A binder at this site on the YopX protein domain-containing protein had to suit a chemically mixed surface, where strands and loops set aromatic and aliphatic side chains among many acidic groups and a few basic ones. Covering the nonpolar patches meant coming close to those charges.

Target sequence: MDDNLKFRKWDKQAKTMSDVEVLDLRPGQTYTDNPVIMQSTGLRDVNSKEIYEGDILCTPTHYQVIMSDIDRWMDEFFEVKYSSQYGGFIVLPSNEYLSEGLYAGYDKDGFYHEYPKIVGNIYQNSELIDYV

Starting minibinder, 73 residues: SPDERYHVLETIKMIRPARNVQEVVDIIGDAVSKYPDLFAGIAGRIGELIAKYANDKDALAEKLIELLKELLQ

The binder's first helix lay across target Tyr63, Glu76, Phe78 and Pro93, while its second met the target loop from Val65 to Ile70. All structures and outcomes described here were computed from models of the interface, not measured. Each candidate carried two swaps and was compared with the template, the best design up to that point.

M14K with E23D sharply reduced predicted binding. Binder Met14 had rested against target Tyr63, and binder Glu23 had formed a salt bridge with target Arg72. The candidate could not be placed reliably, so its contacts offered no explanation.

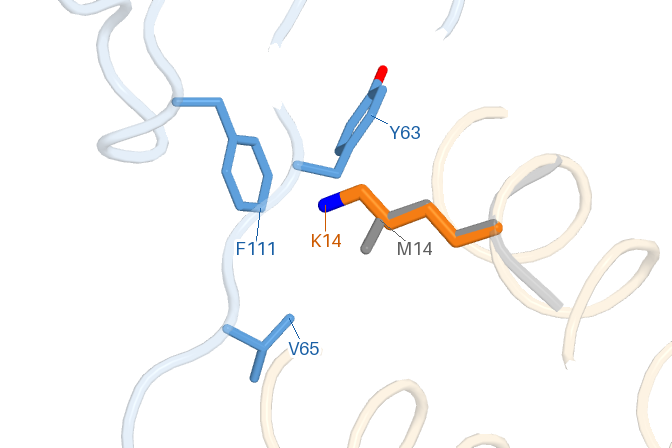
M14K overlaid on the earlier pose, with the old side chain gray, the new one orange and target Tyr63, Val65 and Phe111 blue. Here and below, any dashes link polar atoms that lie close in one sampled model; only those that persist from model to model count as bonds in the text.

K13L with K34Q was predicted to be very damaging. Binder Lys13 had paired with target Glu76 and hydrogen-bonded to the Asp75 backbone, while binder Lys34 reached the backbone of target Asp109. A leucine side chain cannot make such bonds, though no dependable pose confirmed the cause.

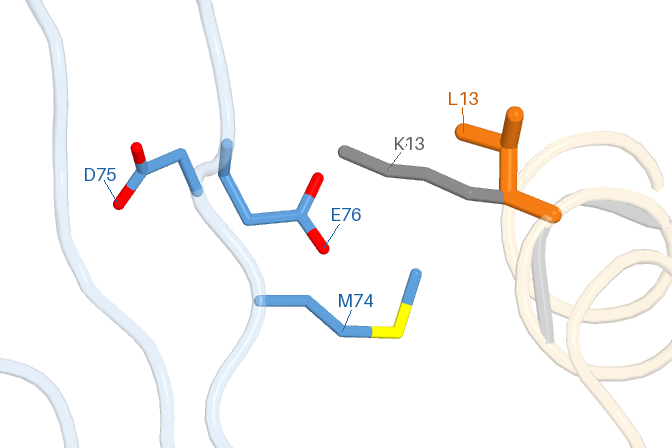
K13L overlaid on the earlier pose, beside target Met74, Asp75 and Glu76.

E10D and R19M gave much weaker predicted binding. Aspartate kept binder Glu10's negative charge but shortened a side chain that had hydrogen-bonded to target Tyr63. Methionine removed a positive charge near target Arg72. The resulting pose was too uncertain to interpret.

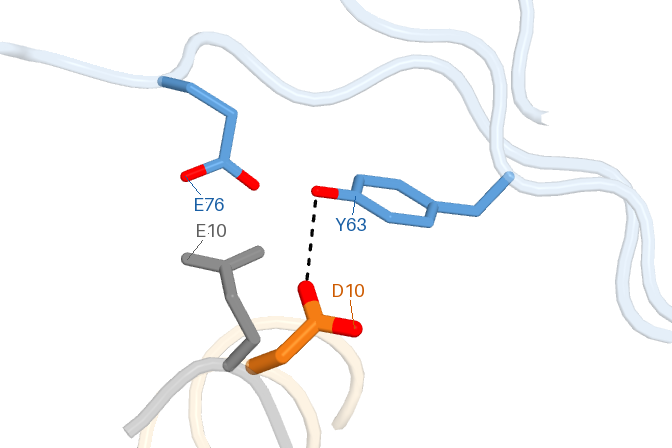
E10D with target Tyr63 and Glu76.

E10R with I27V greatly improved predicted binding. Binder Glu10 had sat near the like charge of target Glu76, whereas arginine formed salt bridges with target Glu76, Asp107 and Asp109 and lay against Phe111. Binder Val27 only grazed target Ile70, and target Glu76 gained a hydrogen bond from binder Tyr6 while losing its bridge to Lys13. The charge reversal was the likelier cause, although neither swap was tested alone. This candidate became the template.

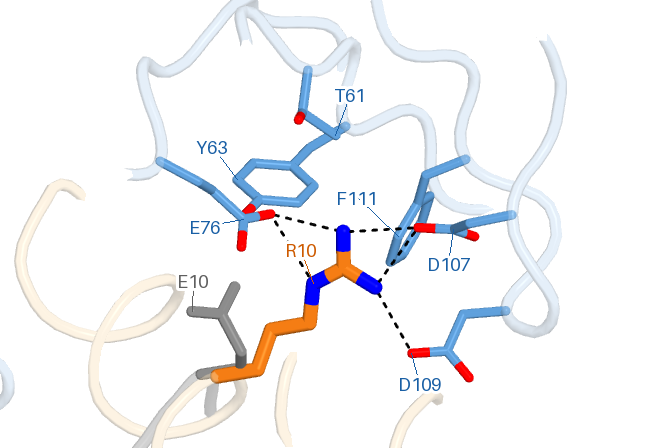
E10R with target Tyr63, Glu76, Asp107, Asp109 and Phe111.

Y6R together with H7F was predicted to be advantageous. Binder Arg6 kept tyrosine's contacts with target Phe78 and Ser94 and added salt bridges to Glu76 and Glu96. Binder Phe7 settled against target Asp109 and Phe111, where histidine had scarcely reached the surface. These gains apparently outweighed losses that included binder Arg10's bridge to target Asp109. Both swaps were carried into the template.

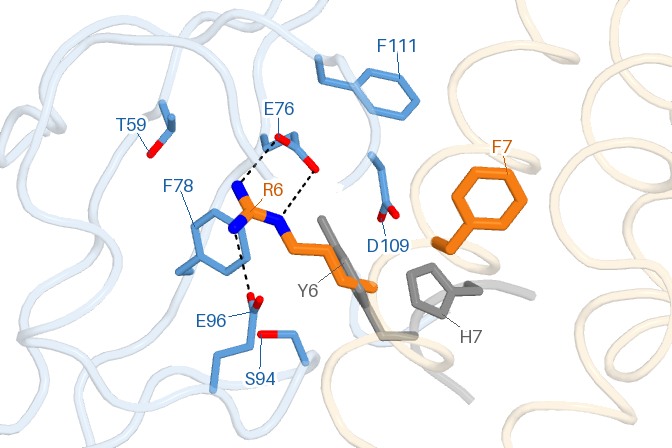
Y6R and H7F with target Glu76, Phe78, Glu96, Asp109 and Phe111.

With R19Y and D30N, predicted binding fell steeply. Binder Tyr19 removed a like charge near target Arg72 but hardly touched it, and binder Asn30 met target Val65 just as aspartate had. These contacts did not explain so large a loss.

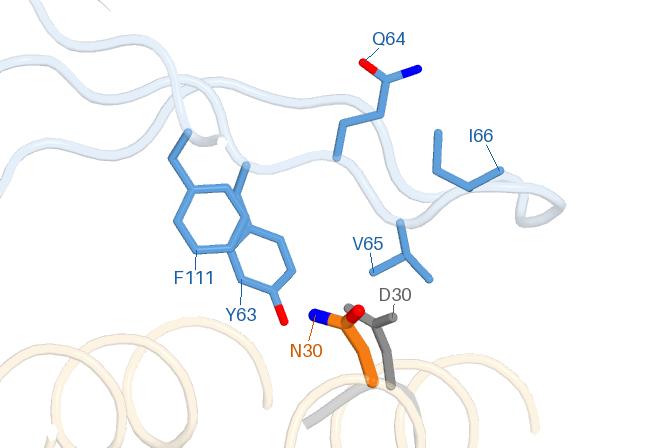
D30N with target Gln64, Val65 and Ile66.

F7N plus R10Y was predicted to impair binding severely. Binder Tyr10 lay against target Tyr63 and Phe111 and hydrogen-bonded to Asp107, but a neutral ring could not replace arginine's salt bridges. Binder Asn7 also gave up phenylalanine's contact with target Phe111.

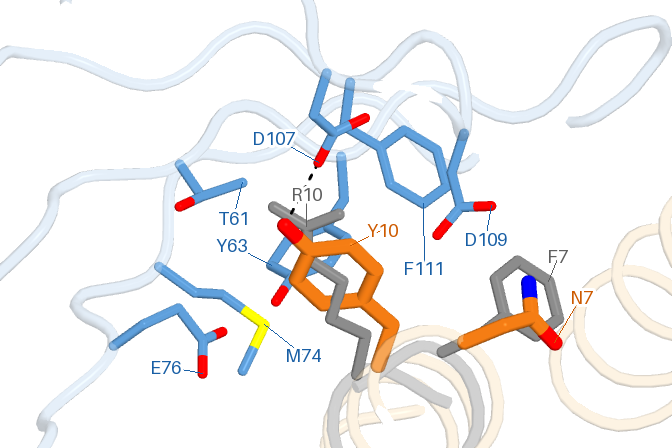
R10Y and F7N with target Tyr63, Glu76, Asp107, Asp109 and Phe111.

L9R with R16S reduced predicted binding. Binder Arg9 kept leucine's contacts with target Pro93 and Val132 and added a hydrogen bond to the latter's backbone. Binder Ser16, however, lost arginine's salt bridge to target Asp130, which may have cost more than the new bond returned.

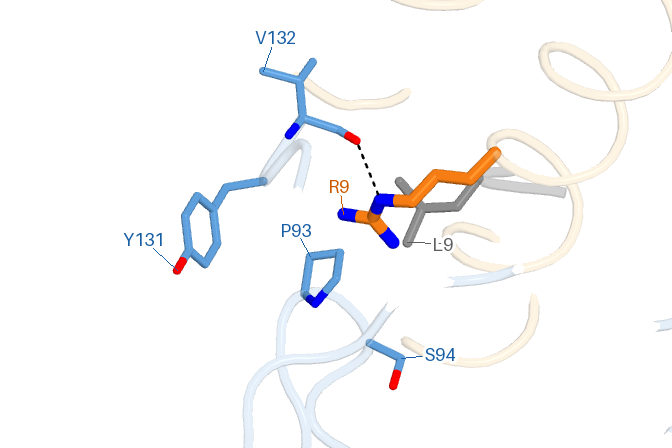
L9R with target Pro93, Ser94, Tyr131 and Val132.

The candidate carrying L9V and R10I had far weaker predicted binding. Binder Val9 still touched target Pro93, and binder Ile10 covered target Tyr63, Met74 and Phe111. Arginine's bridges to target Glu76 and Asp107 were gone, suggesting that nonpolar contact was a poor substitute for charge pairing here.

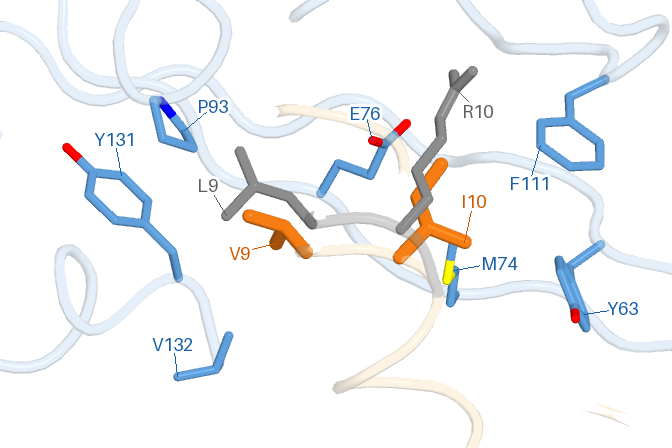
R10I and L9V with target Tyr63, Met74, Glu76, Pro93 and Phe111.

R6K and Y35K were predicted to be highly damaging. Binder Lys6 retained the bridge to target Glu96 but lost Glu76 and Phe78, perhaps because an amine spans less than arginine's broad, flat guanidinium. Binder Lys35 replaced tyrosine's hydrogen bond and packing at target Asp109 with a salt bridge.

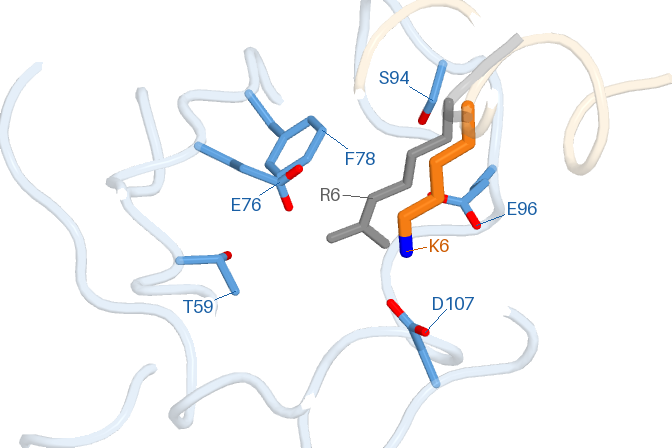
R6K with target Glu76, Phe78, Ser94 and Glu96.

L9M with E23D greatly reduced predicted binding. Binder Met9 still met target Pro93 and Val132, and binder Asp23 still paired with target Arg72. Elsewhere, binder Arg6 left target Phe78, and binder Lys13 left target Asp75 and Glu76. These conservative swaps may have disturbed the first helix's seating.

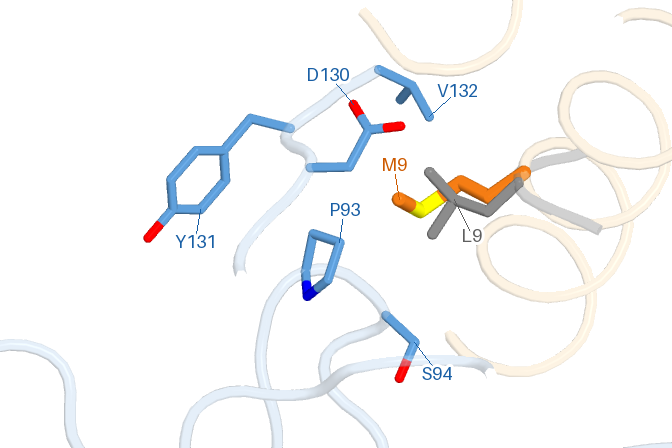
L9M with target Pro93, Ser94, Tyr131 and Val132.

After R6V and R19M, predicted binding was much weaker. Binder Val6 touched target Pro93 and Ser94 but had neither the length nor the charge to bridge Glu76 and Glu96. Binder Met19 merely brushed target Arg72, offering little in exchange.

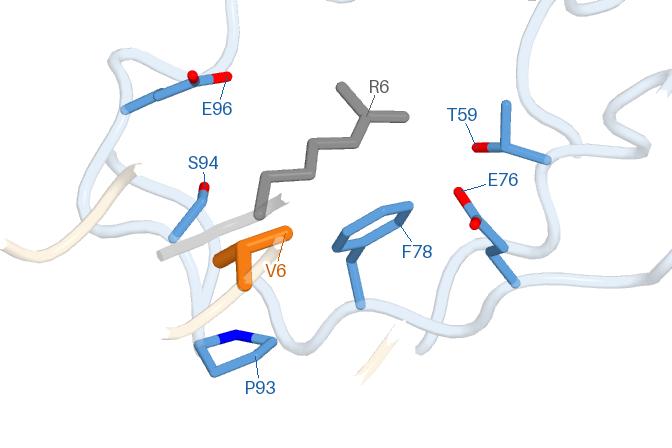
R6V with target Glu76, Phe78, Pro93, Ser94 and Glu96.

M14Y with A18R was predicted to impair binding substantially. Binder Tyr14 lost methionine's contact with target Phe111 and hydrogen-bonded to target Glu76, which no longer paired with binder Arg6. The larger ring may have upset that network. Binder Arg18, like the alanine before it, found no lasting partner.

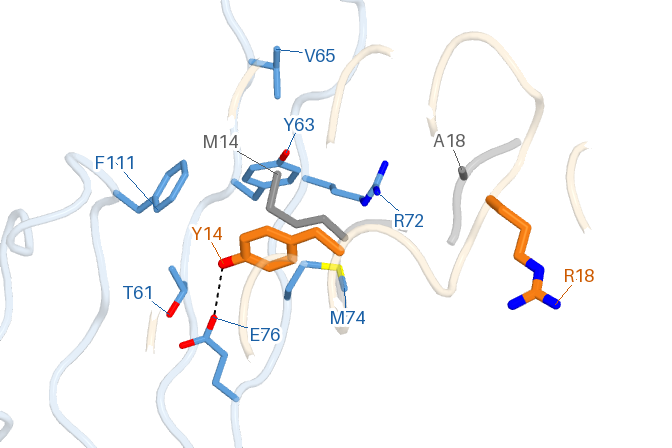
M14Y and A18R with target Tyr63, Met74, Glu76 and Phe111.

K13N and E23Q lowered predicted binding sharply. Binder Asn13 touched target Tyr63 instead of reaching the Asp75 backbone. Binder Gln23 hydrogen-bonded to target Asp69 and Arg72, relieving a repulsion from the former but sacrificing a salt bridge to the latter. Lost reach and lost charge could both have contributed.

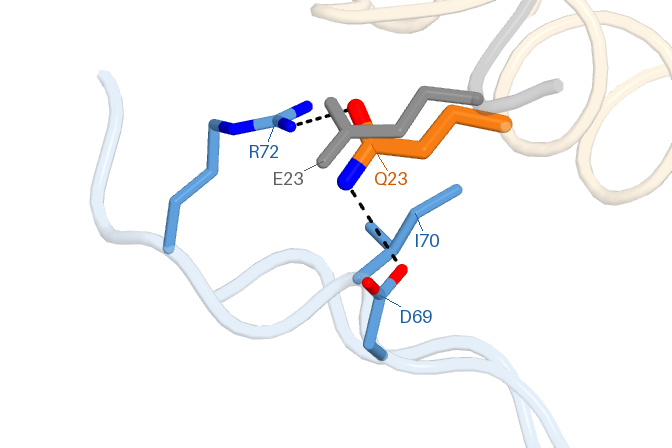
E23Q with target Asp69, Ile70 and Arg72.

For F7H with D30N, predicted binding was weaker. Binder His7 hydrogen-bonded to target Asp109 but lacked phenylalanine's packing against Phe111, while binder Asn30 stayed on target Val65. This suggested a role for the nonpolar ring, although D30N had also appeared in an earlier weakened candidate.

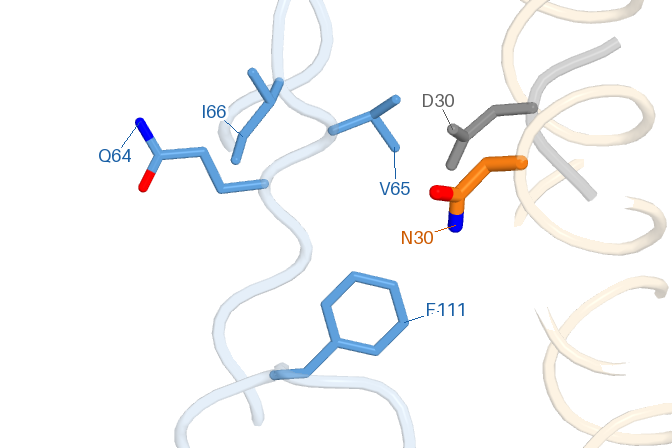
D30N with target Gln64, Val65, Ile66 and Phe111.

P17K plus L72F was predicted to be very damaging. Binder Lys17 reached target Met74, where proline had made only glancing contacts nearby, and binder Phe72 kept leucine's contact with target Val132. The cause was unclear, though binder Phe7 did come away from target Phe111.

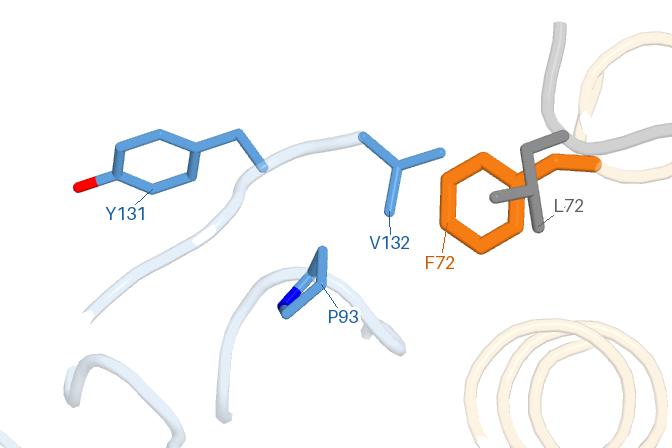
L72F with target Pro93, Tyr131 and Val132.

K13R with D30V was predicted to impair binding. Binder Arg13 exchanged lysine's bond to the target Asp75 backbone for one to the Tyr131 backbone and a salt bridge with Glu76. Binder Val30 scarcely met target Val65, and binder Arg6, Phe7 and Arg10 each lost packing, possibly offsetting the new bonds.

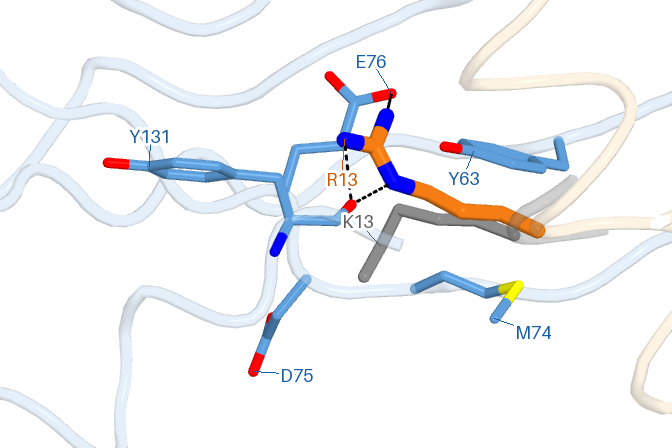
K13R with target Tyr63, Asp75, Glu76 and Tyr131.

R6D and D26T left predicted binding greatly reduced. Binder Asp6 paired with target Lys108 but lost arginine's bridges and sat near target Glu96 and Asp109, where repulsion was likely. Binder Thr26 traded a hydrogen bond to target Ser68 for contact with Val65 and Ile70.

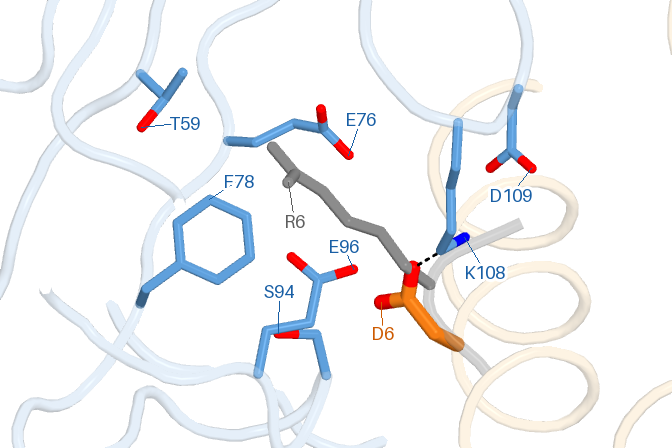
R6D with target Glu76, Glu96, Lys108 and Asp109.

R5E with K69E gave far weaker predicted binding. Binder Arg5 had hydrogen-bonded to the backbone of target Pro93, and binder Lys69 had leaned on target Val132. Neither glutamate held a contact and the binder shifted, plausibly because added negative charge suited this acidic surface poorly.

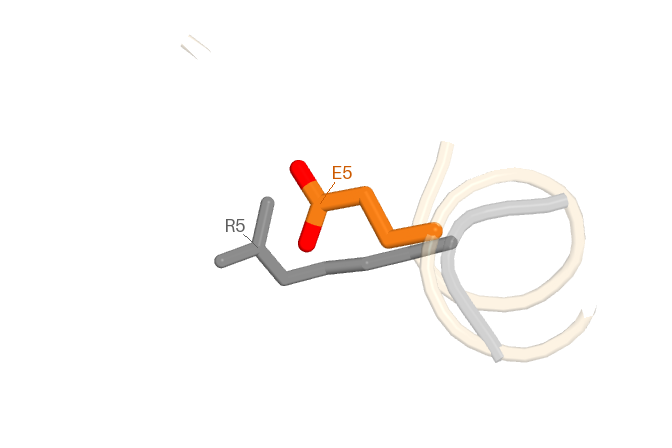
R5E with the old binder overlaid on the new pose and no target residue near enough to draw.

The best design overall combined E10R and I27V with Y6R and H7F, and its predicted binding was much stronger than that of the starting design.

Final sequence: SPDERRFVLRTIKMIRPARNVQEVVDVIGDAVSKYPDLFAGIAGRIGELIAKYANDKDALAEKLIELLKELLQ

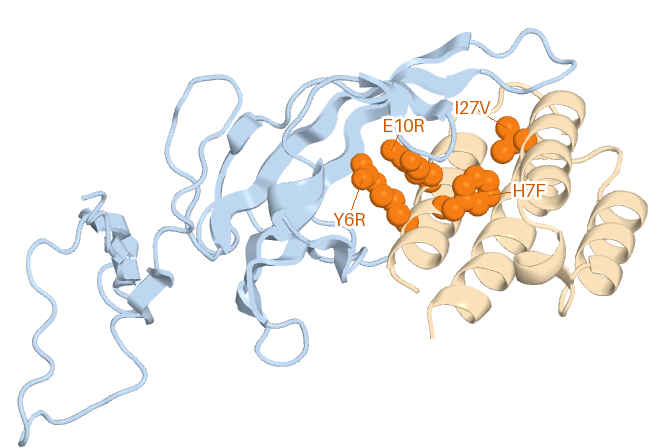
The final complex, with the target pale blue, the binder pale orange and side chains that differ from the start as orange spheres.

The predictions favored a first helix that presented long, positively charged side chains to the target's carboxylates: binder Arg6 between target Glu76 and Glu96, and binder Arg10 between target Glu76 and Asp107. Around these they favored nonpolar packing, with binder Phe7 on target Phe111, binder Leu9 on target Pro93 and Val132, and binder Met14 on target Tyr63 and Met74. Polar support came from binder Arg5 and Lys13 bonding to the target backbone, and from binder Arg16, Glu23, Asp26 and Tyr35 meeting target Asp130, Arg72, Ser68 and Asp109, respectively.

Because swaps came in pairs, each single-position preference remained an inference. On that footing, the predictions argued against neutral or acidic residues at binder positions 6 and 10, and even against lysine at position 6. They did not reward positive charge everywhere, since candidates adding it at binder positions 9, 14, 17, 18 or 35 all lost ground. They favored arginine where it could span neighboring target carboxylates while the surrounding packing stayed largely intact.